# Changing a minibinder against 3-mercaptopyruvate sulfurtransferase

The target was 3-mercaptopyruvate sulfurtransferase from Mycoavidus cysteinexigens.

Target sequence: MDNLQTGTRLILDARAPERYAGEVEPLDPVAGHIPGARNRFFQTNLQPDGTFKSKEQLRTEFTALLEDWDPRDVIHHCGSGVSGCHNLLAMTHAGLDGSLLYPGSWSEWCADPTRPIAKGREPGKA

Starting binder sequence: QSEEEEELERLALRLFDLLTEVFEENKDNDRYKRARETFEKAIKKFENGESPADVFSFLHEAFP

A model of the two together, with the target as the first chain:
Amino acid sequence: MDNLQTGTRLILDARAPERYAGEVEPLDPVAGHIPGARNRFFQTNLQPDGTFKSKEQLRTEFTALLEDWDPRDVIHHCGSGVSGCHNLLAMTHAGLDGSLLYPGSWSEWCADPTRPIAKGREPGKA
Amino acid sequence: QSEEEEELERLALRLFDLLTEVFEENKDNDRYKRARETFEKAIKKFENGESPADVFSFLHEAFP
């Protein structure tokens, strides 16, 4: 899958904001995020008691995050693929079907020193 | 209440399917060892009749 072609997909990063921004990186040797990726920390999908937010609330939040992007053009990732599944499931629960997972995630991306990286709370240029 | 529990159960089963695929694709990667062990515990909790909400809470806390 050519899920990382420039300009054809929206990438959502399920990691905590400080890892996305490159402020903290406890697991991988390179800090930051995939350029153009938007941050959606997977714990934001939950109510305080650990259950999912309502379908309506999730839909509102993901629709705002996706803007005009079609859910079928969305690819989820995180550090190593596990938390990205959480965002994919939350979007599906909200009725926004068809998104994909990048299982290799940040760990695979940052292992190649020729790939671009971004830092800070902004997505950066894809 | 029971509709919400049925929905959460379906979501849990889908999450298990997705995670199984992730762990199969990464079976040789030691970084997944703790996550896999946590996932296996979550399956046992689900099979033992713990509520889907408790199983989701357990899984969410164990994700990196």
């Amino acid at each position: 899958m050519d899920n990382l072609q420039t300009g054809t997909r929206l990438i959502l990063d399920a990691r905590a904001p400080e890892r996305y921004a490159g402020e903290v990186e406890p697991l991988d040797p390179v800090a930051g995020h995939i350029p153009g990726a938007r941050n959606r920390f997977f714990q934001t999908n939950l109510q305080p008691d650990g259950t999912f937010k309502s379908k309506e609330q999730l839909r509102t939040e993901f629709t705002a995050l996706l803007e005009d992007w079609d859910p079928r053009d969305v690819i989820h990732h995180c550090g190593s693929g596990v938390s990205g599944c959480h965002n994919l499931l939350a979007m599906t629960h909200a009725g926004l079907d068809g998104s994909l997972l990048y299982p290799g995630s940040w760990s695979e991306w940052c292992a190649d020193p020729t790939r671009p990286i971004a830092k800070g709370r902004e997505p950066g240029k894809a | 209440q029971s509709e919400e529990e049925e929905e959460l159960e379906r979501l849990a089963l889908r999450l298990f399917d997705l995670l199984t695929e992730v762990f199969e694709e990464n079976k040789d990667n030691d970084r997944y060892k703790r996550a896999r062990e946590t996932f296996e515990k979550a399956i046992k909790k689900f099979e033992n009749g713990e509520s889907p909400a408790d199983v989701f809470s357990f899984l969410h806390e164990a994700f990196p």

All structures and binding effects described here were predicted by computation, and none was measured in an experiment.

## The binder's tail and helices

Our first variant changed the binder's tail with F63L and P64Q. Neither old residue had assignable contacts, because the starting design could not be placed reliably on the target. The pair was predicted to be neutral, and the placement stayed uncertain.

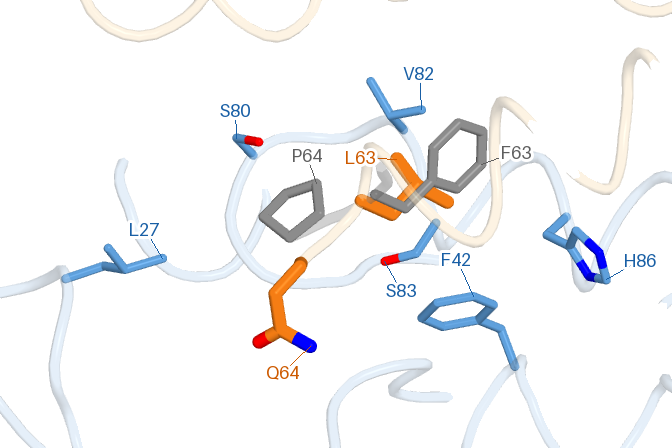
F63L and P64Q near target F42, V82 and S83, with old side chains gray, new ones orange and target residues blue. In every panel, a dashed line is a polar contact in that particular model; the discussion ignores those that don't recur across predictions.

Next came E7N and L15F in the binder's first helix, again with no known partners. Predicted binding was about the same. Removing a charge and enlarging a hydrophobic side chain produced no dependable pose.

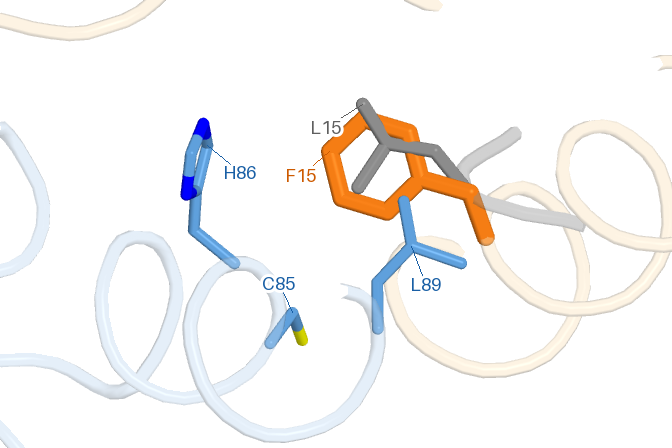
L15F beside target C85, H86 and L89.

S57T added a methyl group in the third helix, where the serine had no established contacts. It was predicted to be tolerated, without benefit. The threonine made no consistent contact with the target, and the starting design remained the parent sequence.

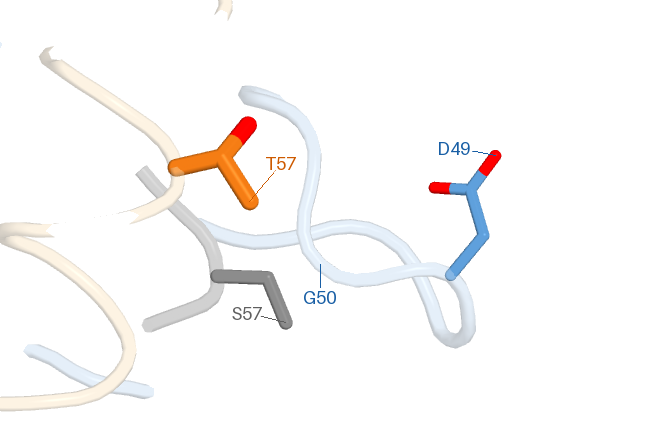
S57T with target D49 and G50.

Then Y32N in the second helix was paired with H60W in the third, both replacing residues with unknown partners. This variant was a far better predicted binder and became the parent sequence. Binder N32 hydrogen-bonded to target S80, including its backbone, while W60 lay against target H86 and L89. A small amide plausibly suited the loop's polar groups, and a broad indole could cover the helix surface, but we cannot divide the credit between them.

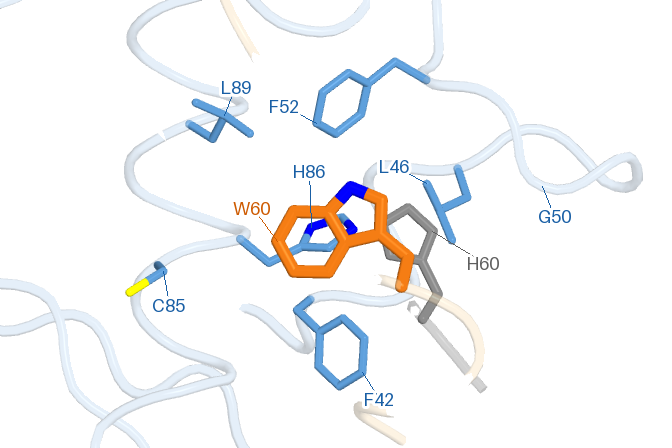
H60W among target L46, F52, H86 and L89.

## Along the target helix from C85 to H93

E7D shortened a first-helix glutamate that touched target K55 and hydrogen-bonded to H93, and W60K replaced the ring lying on target H86 and L89. Together they were predicted to be strongly deleterious, and the pose became unreliable. Trading an aromatic surface for a charge was a likely cause, although the shorter acid may also have lost its reach.

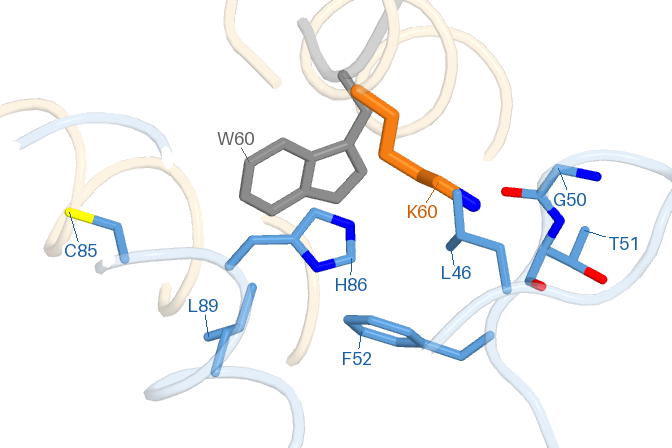
W60K laid onto the earlier design's pose, near target F52, H86 and L89.

The following variant combined E25F, where the first helix met target P103, with F56T, where the third met target L89. It was a much poorer predicted binder, with no settled placement. Threonine may have been too small to cover the leucine, or phenylalanine awkward beside the proline.

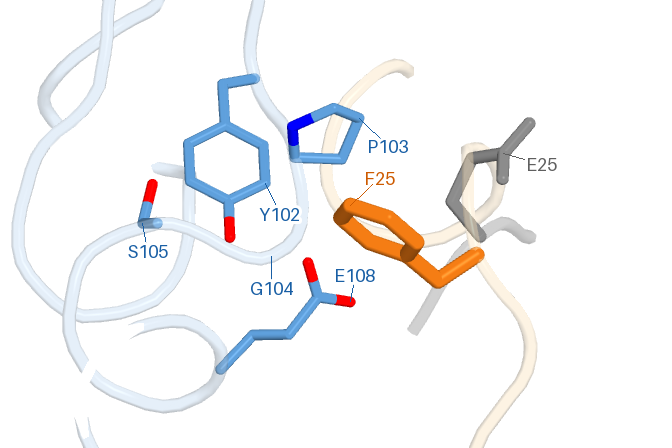
E25F laid onto the earlier design's pose, beside target Y102, P103 and G104.

What about L11R and L18K? In the first helix, L11 touched target F52, L89 and H93, and L18 touched target C85 and L88. The changes were predicted to be highly damaging. No trustworthy pose remained, probably because burying charges against this largely nonpolar surface was costly.

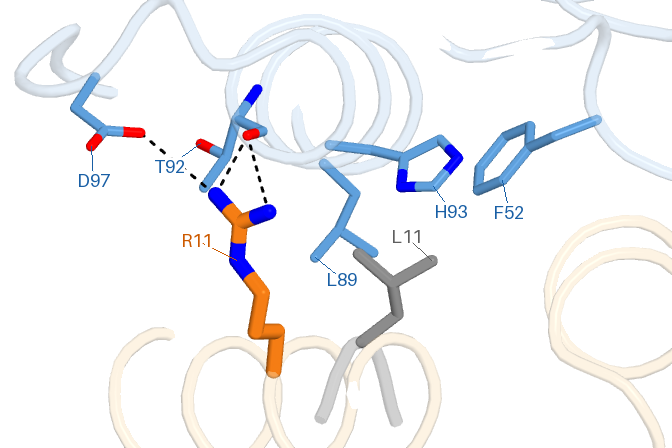
L11R with target F52, L89 and H93.

## Around target D28 and V82

R31K changed a second-helix arginine that formed a salt bridge with target D28, rested on L27 and hydrogen-bonded to that leucine's backbone. On its own, it gave a far poorer predicted binder that could not be positioned with confidence. Positive charge was apparently insufficient: lysine lacks the flat guanidinium group with which arginine can engage several partners at once.

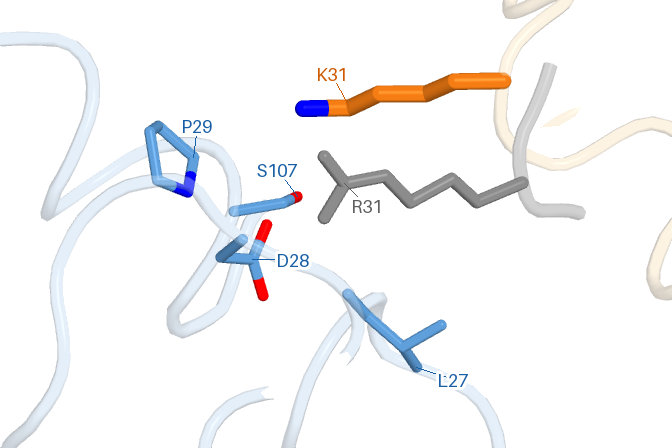
R31K laid onto the earlier design's pose, next to target L27 and D28.

Back in the first helix, L15F and V22I enlarged residues that touched target L89 and G81, respectively. The pair was predicted to be severely deleterious, and the pose was no longer well defined. Either could have crowded a close fit. L15F had been part of a neutral pair earlier, but there had then been no reliable interface to disturb.

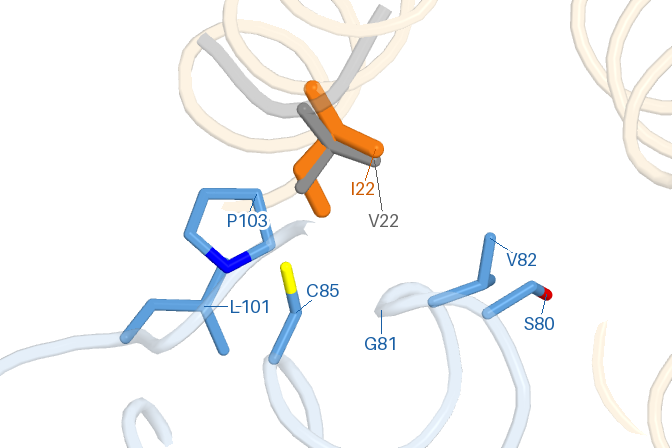
V22I near target G81, V82 and P103.

F63N replaced a ring in the binder's tail that leaned on target V82. This was predicted to be neutral and was not carried forward. The asparagine found no lasting partner, and binder L11 lost contact with target L89, suggesting that neither contact contributed much in this parent sequence.

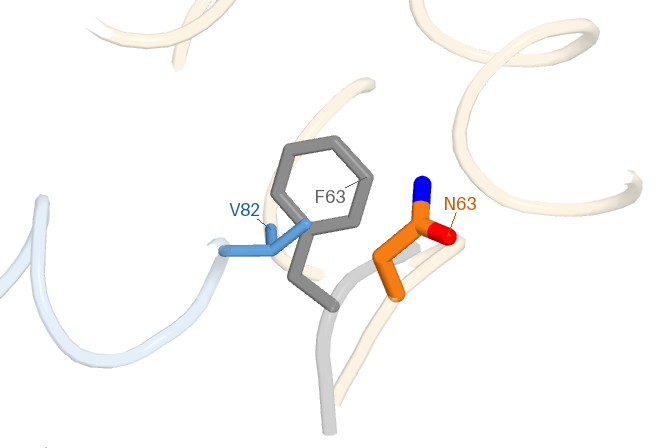
F63N beside target V82.

R14H and L19I altered first-helix residues resting on target L89 and V82, respectively. The result was a poorer predicted binder. Both contacts survived, with H14 also reaching target T92 and I19 reaching target C85, but binder N32 lost its hydrogen bond to the backbone of target S80. That bond may have been worth more than the added packing.

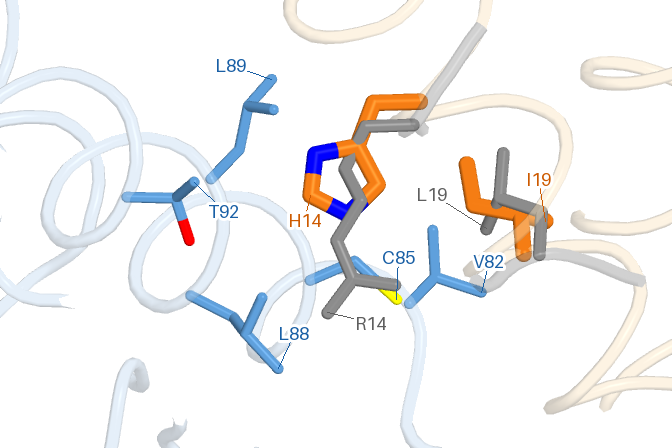
R14H and L19I with target V82, C85, L89 and T92.

E7K reversed the charge next to target K55 and H93, while L19D replaced the leucine on target V82. This combination was predicted to be very damaging, and it left no credible pose. Repulsion between lysines and burial of an acid against valine were both reasonable explanations.

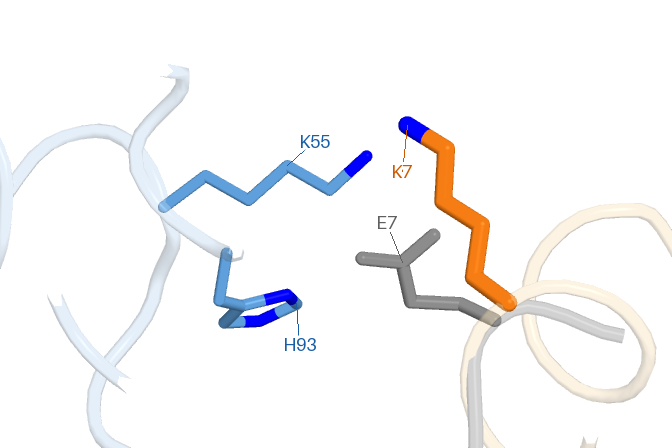
E7K laid onto the earlier design's pose, with target K55 and H93.

A35P put proline into the second helix, where alanine only grazed target V82. It was predicted to be strongly advantageous, and it joined Y32N and H60W in the parent sequence. The proline also only grazed the valine, but other contacts changed: binder W60 gained target L46, binder F63 gained target F42 and S83, and binder F56 left target L89. Proline restricts the backbone, so it may have adjusted how the helices sat. Its own contact did not explain the gain.

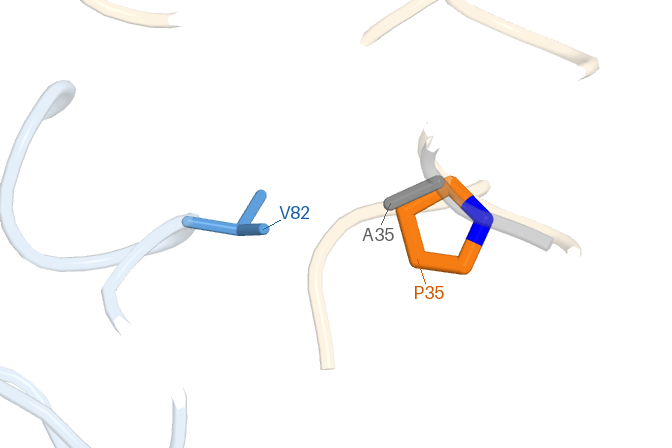
A35P next to target V82.

## The target's S80 loop and its neighbors

N32F replaced the amide hydrogen-bonded to target S80, and P64Q replaced the terminal proline, which touched target V82 and bonded through its backbone to S83. This variant was a far poorer predicted binder. F32 merely rested against target S80, while Q64 hydrogen-bonded to target Q43. New contacts appeared elsewhere, but others went, including the salt bridge from binder E7 to target K55. Losing the hydrogen bonds to either serine could have contributed.

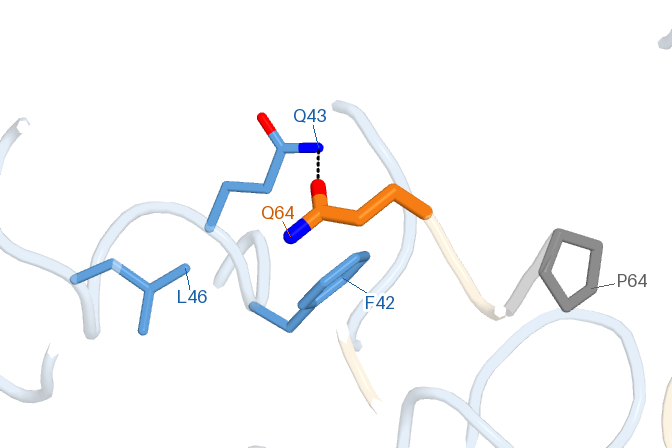
P64Q with the old binder laid onto the new pose, near target F42, Q43 and L46.

At the end of the first helix, N26V changed an asparagine that hydrogen-bonded to the backbones of target S80 and P103. The change was predicted to be highly deleterious. Valine still touched the proline, but its side chain could form neither bond, and binder N32 also lost its bond to the target S80 backbone. The two asparagines seemed to work together in holding this loop.

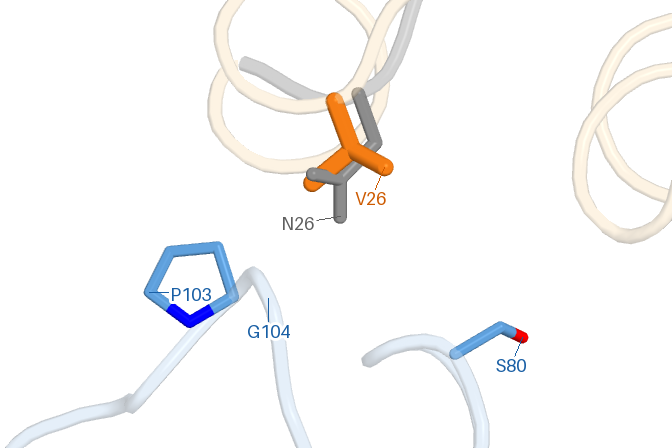
N26V with target S80, P103 and G104.

L19I and R31K were then tried together. Binder L19 touched target V82 and C85, while R31 touched target L27 and paired with D28, close to the like-charged target R19. The variant was a much poorer predicted binder, with an uncertain placement. Since R31K alone had done similar harm to the earlier parent sequence, it may have been sufficient here.

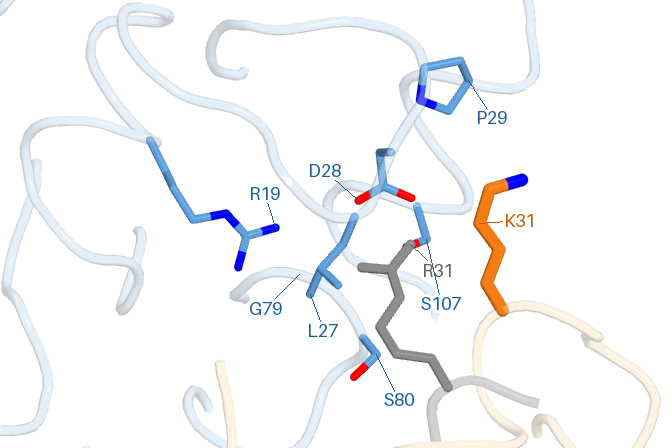
R31K among target R19, L27 and D28.

## Target F52 and the V82 patch

P64Q was also tried alone, replacing the proline that met target V82 and S83. It was predicted to be strongly damaging. The glutamine only brushed target F42, L46 and G50. Despite added packing elsewhere, binder F63 lost target S83 and binder L19 lost target C85. Proline's rigidity probably held the tail in place, a role that would have mattered little in the first variant, before there was a defined interface.

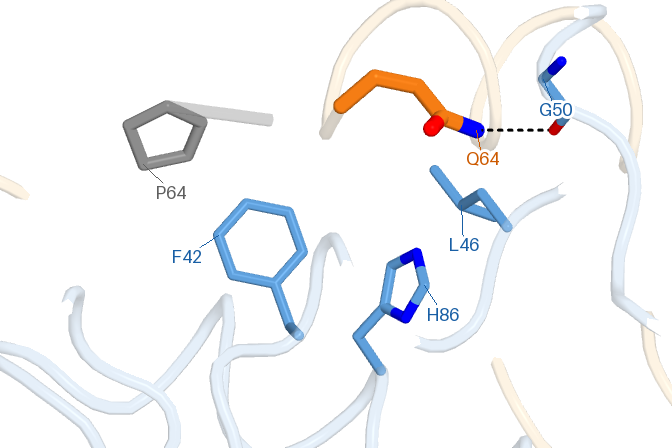
P64Q with the old binder laid onto the new pose, beside target F42, L46 and G50.

L8Q changed a first-helix residue with no regular partner, and L19I changed the leucine on target V82 and C85. The pair was predicted to be very deleterious. Q8 touched target T51 and F52 and hydrogen-bonded to the latter's backbone, and I19 kept the leucine's partners. However, the binder shifted: its E25 left target P103, and its N26 lost the bonds to target S80 and P103. Gains at one end of the helix apparently came at the expense of the other.

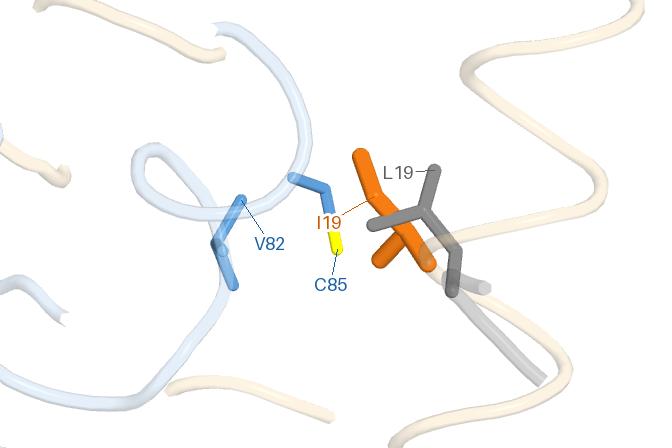
L19I against target V82 and C85.

## The interface as a whole

The best design carried Y32N, A35P and H60W. It was a far better predicted binder than the start, with a confidently modelled interface.

Final sequence: QSEEEEELERLALRLFDLLTEVFEENKDNDRNKRPRETFEKAIKKFENGESPADVFSFLWEAFP

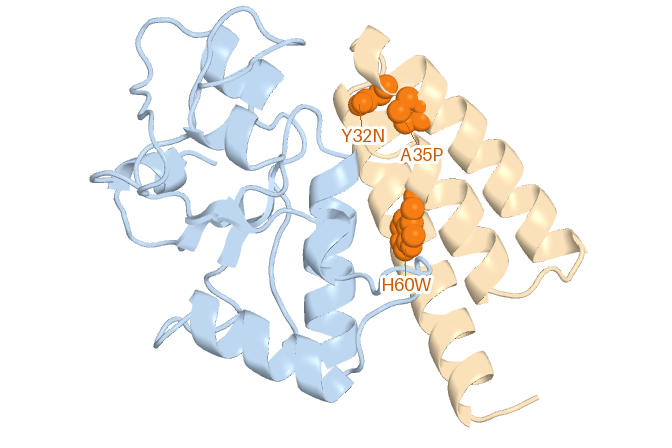
The final complex, with the target pale blue, the binder pale orange and the side chains from Y32N, A35P and H60W as orange spheres.

So what did this target want? The predictions favored asparagines at binder positions 26 and 32 for hydrogen bonds to target S80, with N26 also reaching target P103, and arginine at binder position 31 for target L27 and D28. They favored prolines at binder positions 35 and 64, probably for backbone shape.

They also favored nonpolar cover from binder L11, L15, L18, L19 and V22 along target G81 to H93, the large ring of binder W60 against target L46, F52 and H86, and the acid of binder E7 beside target K55, although those positions were only changed in pairs.

The predictions argued against putting charges or extra bulk on the first helix's nonpolar face, replacing binder R31 with lysine, and gaining new contacts at the cost of the hydrogen bonds to the target's S80 loop.